Changing an antibody Fv against a WWE domain-containing protein

The target is a WWE domain-containing protein from Mucorineae, possibly a single domain of it: MAVEWVYASGSNWVRFDVESQHIIEELWLRDAATWFNSQSFRGPVYVDTSEMVVMYGSTAYTIARRSL

We start from this Fv, numbered sequentially along each chain, with H: marking heavy-chain residues, L: light-chain residues and no prefix the target's: VH: QVQLVQSGAEVKKPGASVKVSCKASGYTFTNGSAHWVRQAPGQGLEWMGRIHLYDGDAKYAPRLQDRVTMTRDTSTSTVYMELSSLRSEDTAVYYCARGNRGRSGFLQYWGQGTTVTVSS VL: DVVMTQSPLSLPVTLGQPASISCKSSQSLYYNGGNPQLNWFQQRPGQSPRRLIYEVSNRASGVPDRFSGSGSGTDFTLKISRVEAEDVGVYYCMQRYESPYTFGQGTRLEIK

In silico complex, binder last:
Amino acid sequence: MAVEWVYASGSNWVRFDVESQHIIEELWLRDAATWFNSQSFRGPVYVDTSEMVVMYGSTAYTIARRSL
Amino acid sequence: QVQLVQSGAEVKKPGASVKVSCKASGYTFTNGSAHWVRQAPGQGLEWMGRIHLYDGDAKYAPRLQDRVTMTRDTSTSTVYMELSSLRSEDTAVYYCARGNRGRSGFLQYWGQGTTVTVSS
Amino acid sequence: DVVMTQSPLSLPVTLGQPASISCKSSQSLYYNGGNPQLNWFQQRPGQSPRRLIYEVSNRASGVPDRFSGSGSGTDFTLKISRVEAEDVGVYYCMQRYESPYTFGQGTRLEIK
């Protein structure tokens, strides 16, 4: 049941801060999307778990859910 | 310039299965999701499910989850929807739809639709 | 499942006049400070659906400014300020607050 949420930064996967991961997991359970302030990006992001993407400004990053 | 081209019309008997394809062109087949939506004759739209293109993870509408399977083939930029144990009420036009990246891109691109007729 | 209820289901309109379509959800679509995930689609006769509005009030690319969306919570409205012949078709609201995503029954707009 342990999972982590990551986003693609170049050729690397980077883990979201803990609070962002909680919000993203709630969205994933509902297959939903929302705006929220993310510590990992130091600002507002749009996360869409049905499309597996995080938007910061005009830039999109792939996100993934990984088992620990 | 993005096009989603679906396979041709199908006629099936009750109890059979159908597999509809949806090929993307004019767009790099990368991340995101493909969605399937159907429309029975004279009726509204019903969301069937979606598949994540990156890892193949799929989520289905509960009413259909026992009979529907979605897959993708990244080498051909094609997604598939298979519906088994067909009934007459499955007669519908089946659409694939995809988004462009970003908040404004959800379900932006739609295929032309595939008519599936289930008759005894 | 969230049930989306549209009214009217049939909407005859005179060319050049305004049209208004109501969509009500069975529960609030508001989530955690974000805009409600309420969409509007248009389906012209013989065509695939086309998204008009996302997040209640944002027009999708290429959608004329005579289309506008509004609403909050459970009550949403699509307005066409001046109906044109090309606007004939069926209009659907859709929620993606949670899976399964659900559409309203559709509103058939016709020129009388």

Every structure and binding effect here comes from a model's predictions, and none is an experimental finding.

1. We begin with H:R103M, in CDR-H3, where the arginine lies against the target's Trp35 and Tyr46. Predicted binding is unchanged, so the starting design remains our baseline. Methionine rests on the same rings, which suggests that this contact depends on the nonpolar length of the side chain and has little need of its charge.

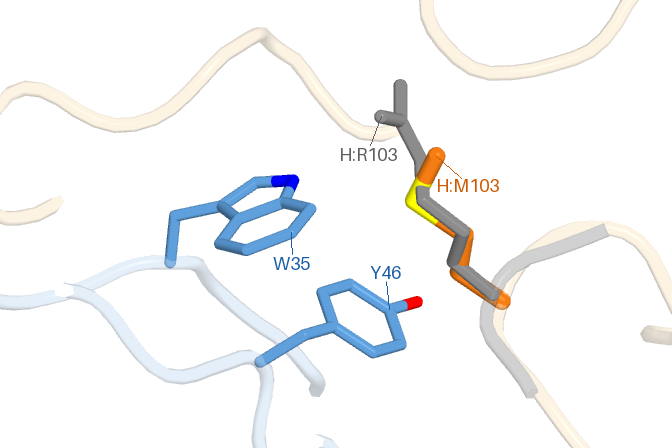
H:R103M beside Trp35 and Tyr46, with the old side chain in gray, the new one in orange and target residues in blue. In every panel, a dashed line is a polar contact in that particular model; only those that persist from model to model count as bonds in the text.

2. In the same loop, H:F106Y adds a hydroxyl to a phenylalanine that only grazes Ser50 and Glu51. The change is predicted to be harmless, but is not carried forward. Tyrosine sits more firmly against Glu51, while L:Arg96 loses its hydrogen bond to Ser50. These shifts may cancel, or both may be minor.

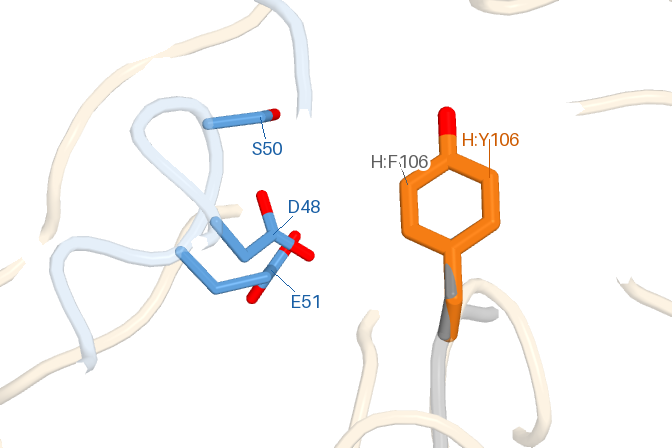
H:F106Y with the target's Asp48, Ser50 and Glu51.

3. Now consider L:Q37L/L:E98Y. The CDR-L1 glutamine brushes Ala33 and Tyr46, and the CDR-L3 glutamate leans on Arg30. The result is a predicted loss, and the baseline stands. Leucine settles against Ala33, but tyrosine hardly reaches Arg30, and L:Arg96 again lets go of Ser50. Removing a negative charge beside Arg30 could be the cost, although we cannot separate the two changes.

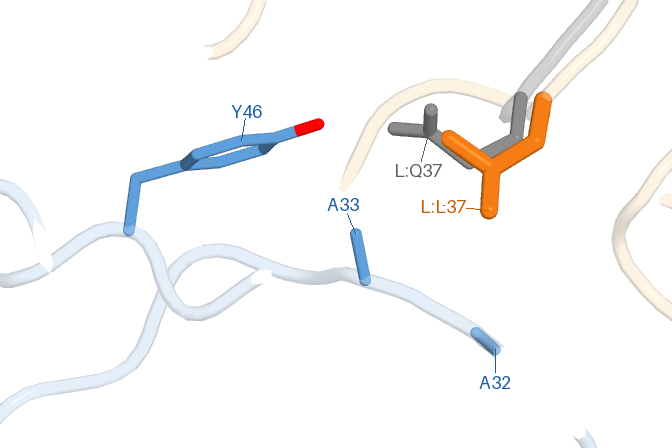
L:Q37L with the target's Ala32, Ala33 and Tyr46.

4. L:S99Y replaces a CDR-L3 serine whose backbone hydrogen-bonds to the backbone of Arg30. This is predicted to weaken binding, so serine stays. The backbone bond survives, but L:Arg96 loses its hydrogen bonds to Tyr46 and Ser50. The bulky ring probably acts indirectly, by disturbing the rest of the loop.

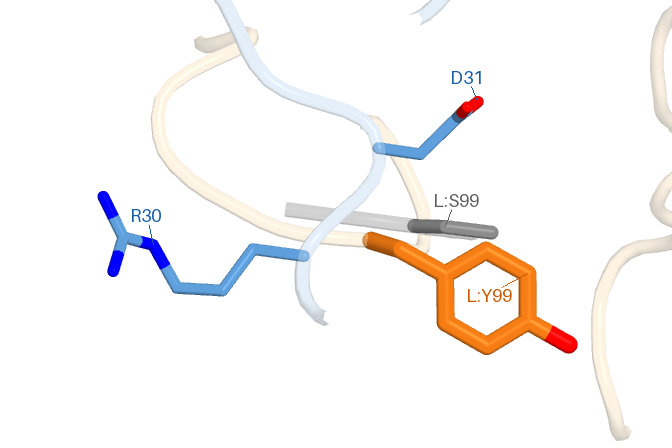
L:S99Y near the target's Arg30 and Asp31.

5. H:R50Y/L:S99Y repeats that change beside Arg30 and also replaces the CDR-H2 arginine that forms a salt bridge with Asp31. Predicted binding is sharply reduced, and we keep neither. The antibody can no longer be placed reliably on the target. Since L:S99Y alone does less damage, H:R50Y seems to add to it, plausibly by depriving Asp31 of its countercharge.

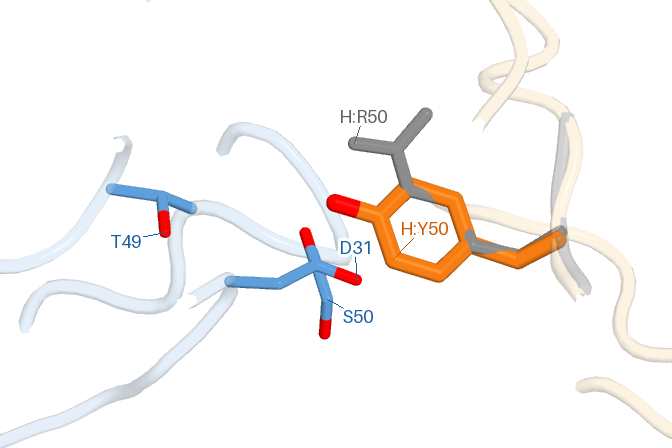
H:R50Y, with the variant laid onto the baseline's pose, near Asp31, Thr49 and Ser50.

6. With H:G99R, a CDR-H3 glycine that just skims Glu51 acquires a long, charged side chain. Predicted binding stays about level, and so we retain glycine. The arginine forms salt bridges with Asp48 and Glu51 and a hydrogen bond to Ser50, and further contacts appear in CDR-H3 and CDR-L1. However, H:Ser33 loses its hydrogen bonds to Ser50 and Glu51, and H:Lys59 comes off Asp31. Apparently one polar network is traded for another of similar worth.

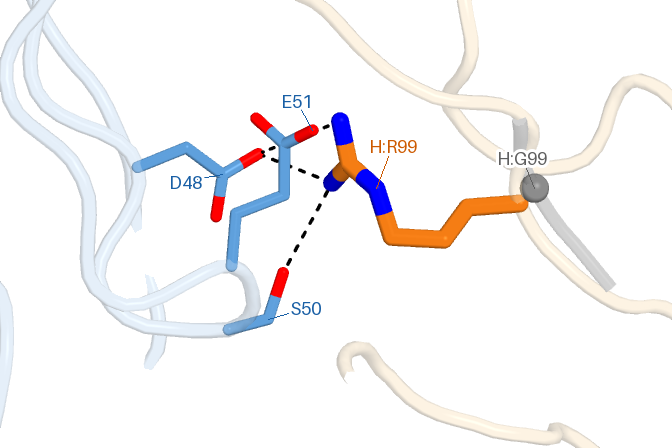
H:G99R, with the old binder laid onto the new pose, beside Asp48, Ser50 and Glu51.

7. H:R101K exchanges one positive residue for another in CDR-H3, where arginine lies across Val53 and Ala60 and hydrogen-bonds to Thr62. There is no clear predicted gain or loss, and the baseline holds. Lysine makes no lasting contact with the target, so the arginine's contacts seem to bring little net benefit.

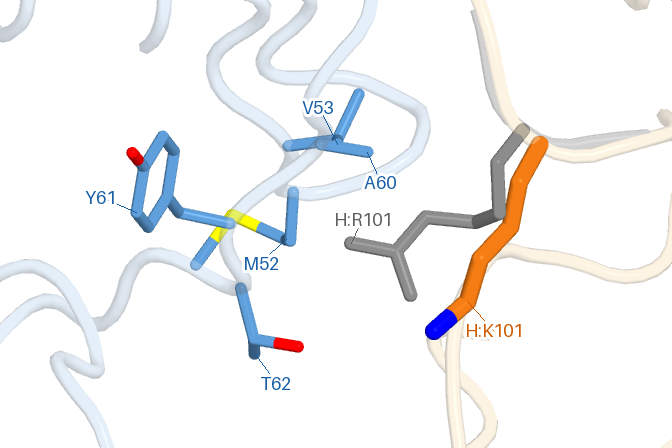
H:R101K with the target's Met52, Val53, Ala60, Tyr61 and Thr62.

8. Next is L:R96S. This CDR-L3 arginine forms a salt bridge with Asp48 and hydrogen bonds with Tyr46 and Ser50. The change is predicted to be very harmful, and arginine stays. No dependable binding arrangement emerges. Serine is short and uncharged, so it presumably cannot reach those partners or balance Asp48.

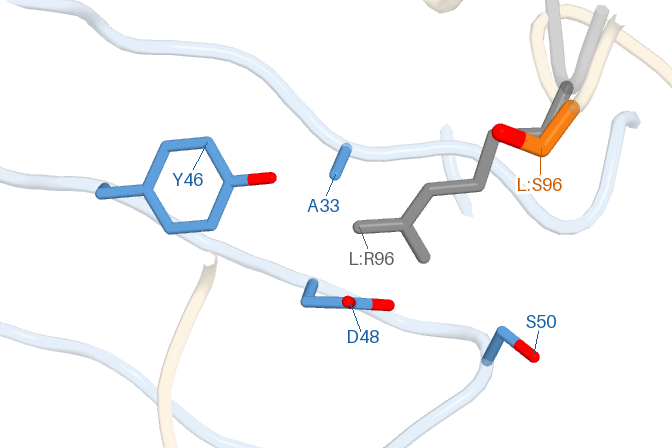
L:R96S with the target's Ala33, Tyr46, Asp48 and Ser50.

9. H:S104G removes the side chain of a CDR-H3 serine that has no persistent contact with the target. Predicted binding is essentially unchanged, as is the baseline. Glycine makes no regular contact either, and any extra flexibility seems to matter little.

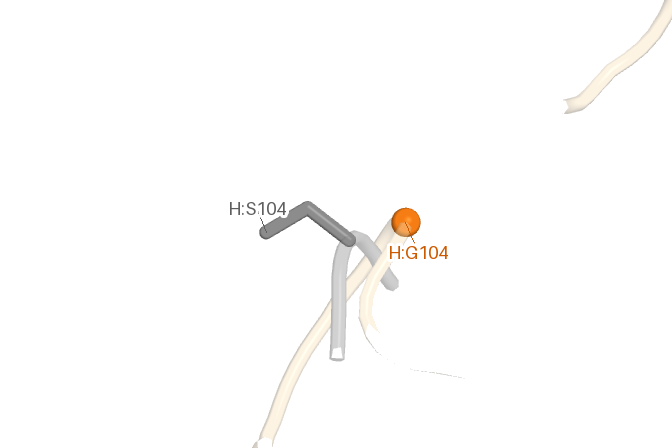
H:S104G, with no target residue near enough to be drawn.

10. In CDR-H1 we have H:G32D/H:S33Q. The glycine lightly touches Glu51. The serine hydrogen-bonds to the Ser50 backbone, lies against Glu51 and bonds to it through its own backbone. A large predicted loss follows, and the pair is dropped. The complex is too uncertain for us to read contacts. Aspartate might repel Glu51, or glutamine might be too long for the serine's place.

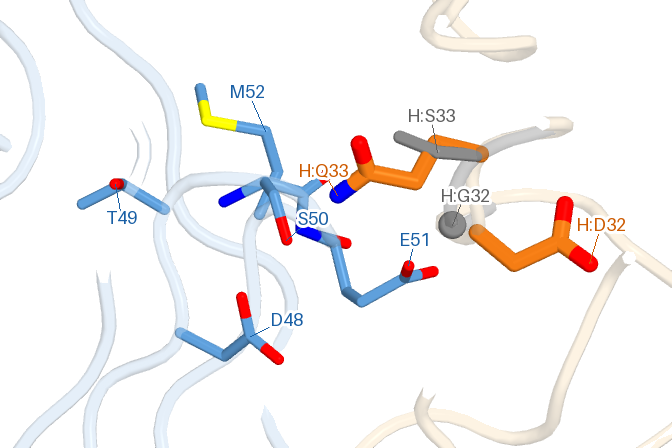
H:G32D/H:S33Q, with the variant laid onto the baseline's pose, beside target residues Asp48 through Met52.

11. H:G32D/L:Y97W combines the same change near Glu51 with one in CDR-L3, where tyrosine rests on Arg30 and hydrogen-bonds to it through the backbone. Together they are predicted to weaken binding greatly, leaving the baseline in place. Again no trustworthy pose is found. Suspicion falls on the aspartate shared with step 10, but it is not isolated, and the larger tryptophan could also be responsible.

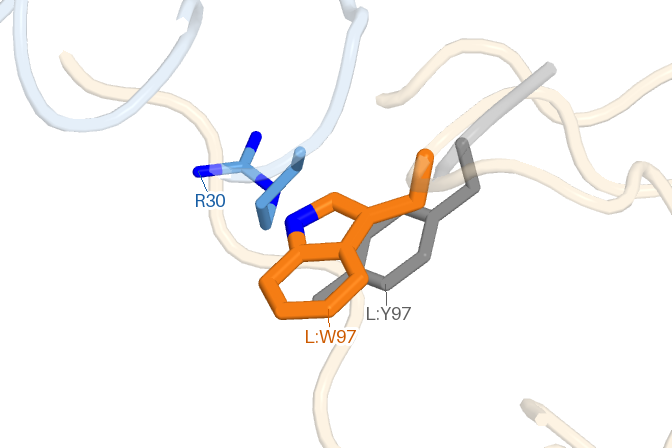
L:Y97W beside the target's Arg30.

12. H:S33R/L:E55R introduces two arginines. One replaces the serine that holds Ser50 and Glu51, the other a CDR-L2 glutamate at the fringe of Trp35 and Tyr46. Predicted binding is much reduced, and neither is adopted. The model does not settle on a placement. Crowding at H:33 is a possible cause, as is the charge reversal at L:55.

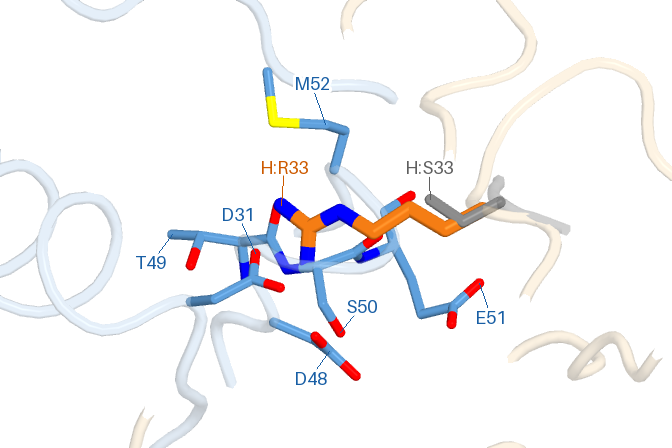
H:S33R, with the variant laid onto the baseline's pose, near Asp31 and Asp48 through Met52.

13. H:S33N/L:R96I changes that serine beside Ser50 and Glu51 along with the arginine that engages Tyr46, Asp48 and Ser50. The pair is predicted to be severely harmful and is set aside. Its position on the target is unresolved. Given step 8, losing the arginine could suffice, so we learn little about asparagine itself.

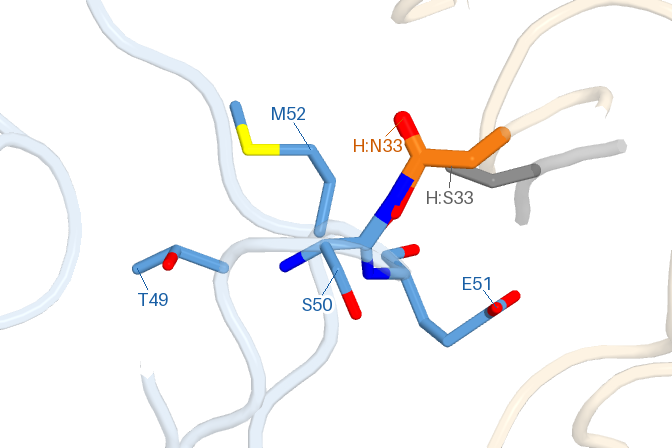
H:S33N with the target's Thr49, Ser50, Glu51 and Met52.

14. H:R101F returns to the arginine that covers Val53 and Ala60 and bonds to Thr62. We get a predicted gain, and this becomes the baseline. Phenylalanine lies against Val53, Ala60, Tyr61 and Thr62, although the hydrogen bond to Thr62 goes, as does that from L:Arg96 to Ser50. A rigid hydrophobic ring probably suits this largely nonpolar strand surface better than arginine or lysine, whose charges are costly to shield from water.

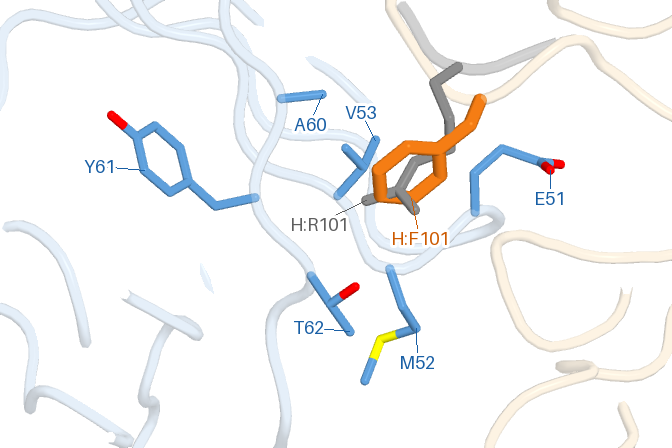
H:R101F with target residues including Val53, Ala60, Tyr61 and Thr62.

15. On that baseline comes H:H52Y/H:R103Y. The CDR-H2 histidine touches Met52 and hydrogen-bonds to the backbones of Thr49 and Ser50, while the arginine rests on Trp35 and Tyr46. Predicted binding is greatly improved, and both changes join the baseline. H:Tyr52 keeps the Met52 contact without those hydrogen bonds, and H:Tyr103 extends from Trp35 and Tyr46 to Met55. Elsewhere, Ser50 regains its bond with L:Arg96 and loses that with L:Tyr101, and H:Phe106 eases off Glu51. Broader aromatic packing is a likely reason, but this step alone cannot divide the credit.

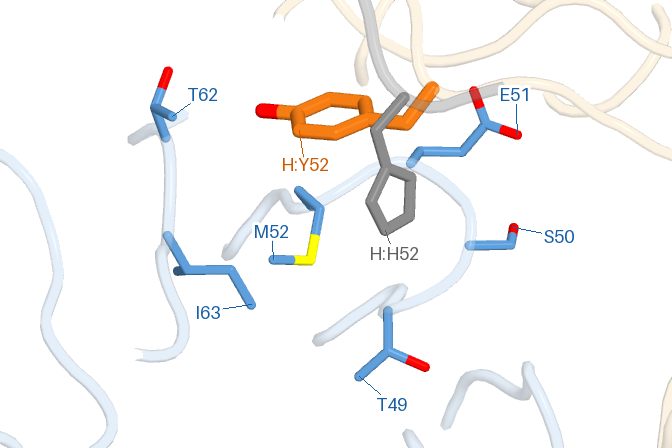
H:H52Y with target residues Thr49 through Met52, Thr62 and Ile63.

16. H:Y103R keeps H:Tyr52 and puts arginine back in place of the tyrosine covering Trp35, Tyr46 and Met55. It is predicted to weaken binding, so tyrosine stays. Arginine still meets the rings but misses Met55, as methionine does in step 1. This supports a contribution from H:Tyr103, probably through its wider coverage. The loss is smaller than the preceding gain, hinting that H:Tyr52 helps too.

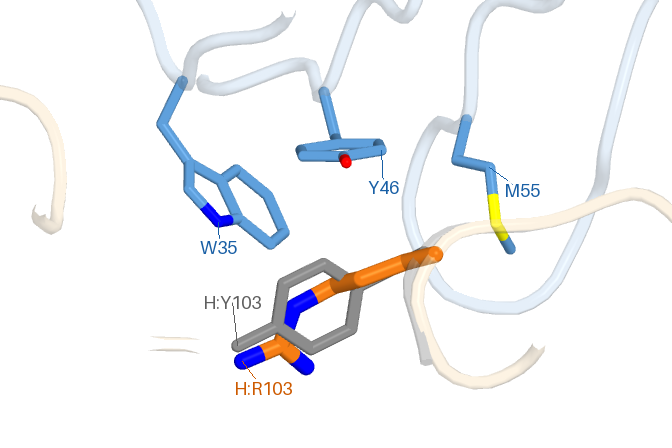
H:Y103R with the target's Trp35, Tyr46 and Met55.

17. L:Y101P replaces a CDR-L3 tyrosine that hydrogen-bonds to the side chain and backbone of Asp31. Predicted binding is reduced, and we keep the baseline. Proline has no stable contact with the target. In addition, L:Tyr31 leaves Leu27, L:Gln37 leaves Ala33, and L:Arg96 loses its bond to Tyr46. Beyond removing the hydroxyl, proline may reshape the loop and shift the light chain.

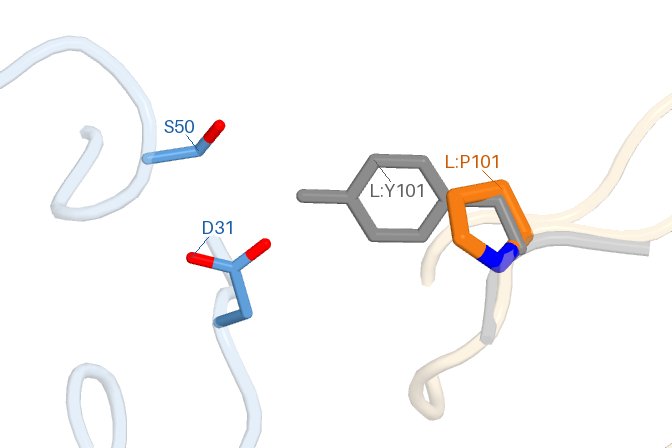
L:Y101P near the target's Asp31 and Ser50.

The best design overall is the baseline from step 15, carrying H:H52Y/H:R101F/H:R103Y, with a confidently modelled interface and a large predicted gain over the start: VH: QVQLVQSGAEVKKPGASVKVSCKASGYTFTNGSAHWVRQAPGQGLEWMGRIYLYDGDAKYAPRLQDRVTMTRDTSTSTVYMELSSLRSEDTAVYYCARGNFGYSGFLQYWGQGTTVTVSS VL: DVVMTQSPLSLPVTLGQPASISCKSSQSLYYNGGNPQLNWFQQRPGQSPRRLIYEVSNRASGVPDRFSGSGSGTDFTLKISRVEAEDVGVYYCMQRYESPYTFGQGTRLEIK

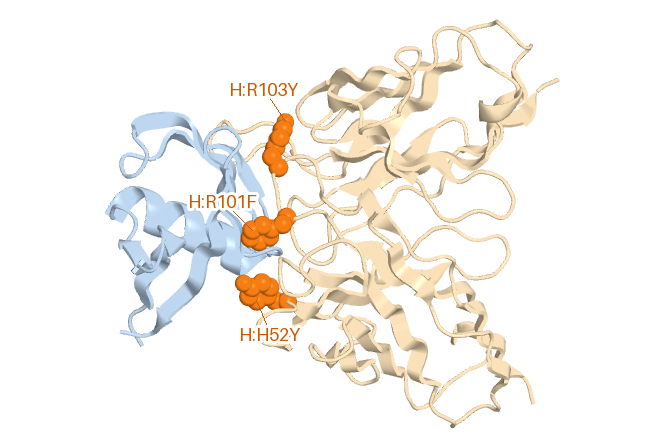
The whole final complex, with the target in pale blue, the binder in pale orange and the side chains that differ from the start as orange spheres.

So what does this target want? The predictions favor aromatic side chains on its nonpolar strand surfaces: phenylalanine at H:101 over Val53, Ala60, Tyr61 and Thr62, and tyrosine at H:103 over Trp35, Tyr46 and Met55. Tyrosine at H:52, against Met52, has less direct support.

They also favor preserving the polar contacts. The clearest cases are arginine at L:96 for Asp48 and Tyr46, and tyrosine at L:101 for Asp31. Paired changes suggest keeping arginine at H:50 for Asp31, a small serine at H:33 beside Ser50 and Glu51, and perhaps glutamate at L:98 beside Arg30.

The predictions argue against a bulky ring at L:99, proline at L:101 and, more tentatively, an acid at H:32 near Glu51. Extra salt bridges bring no predicted gain where they displace existing hydrogen bonds, so the favored approach is to leave the polar anchors in place and extend the aromatic packing beside them.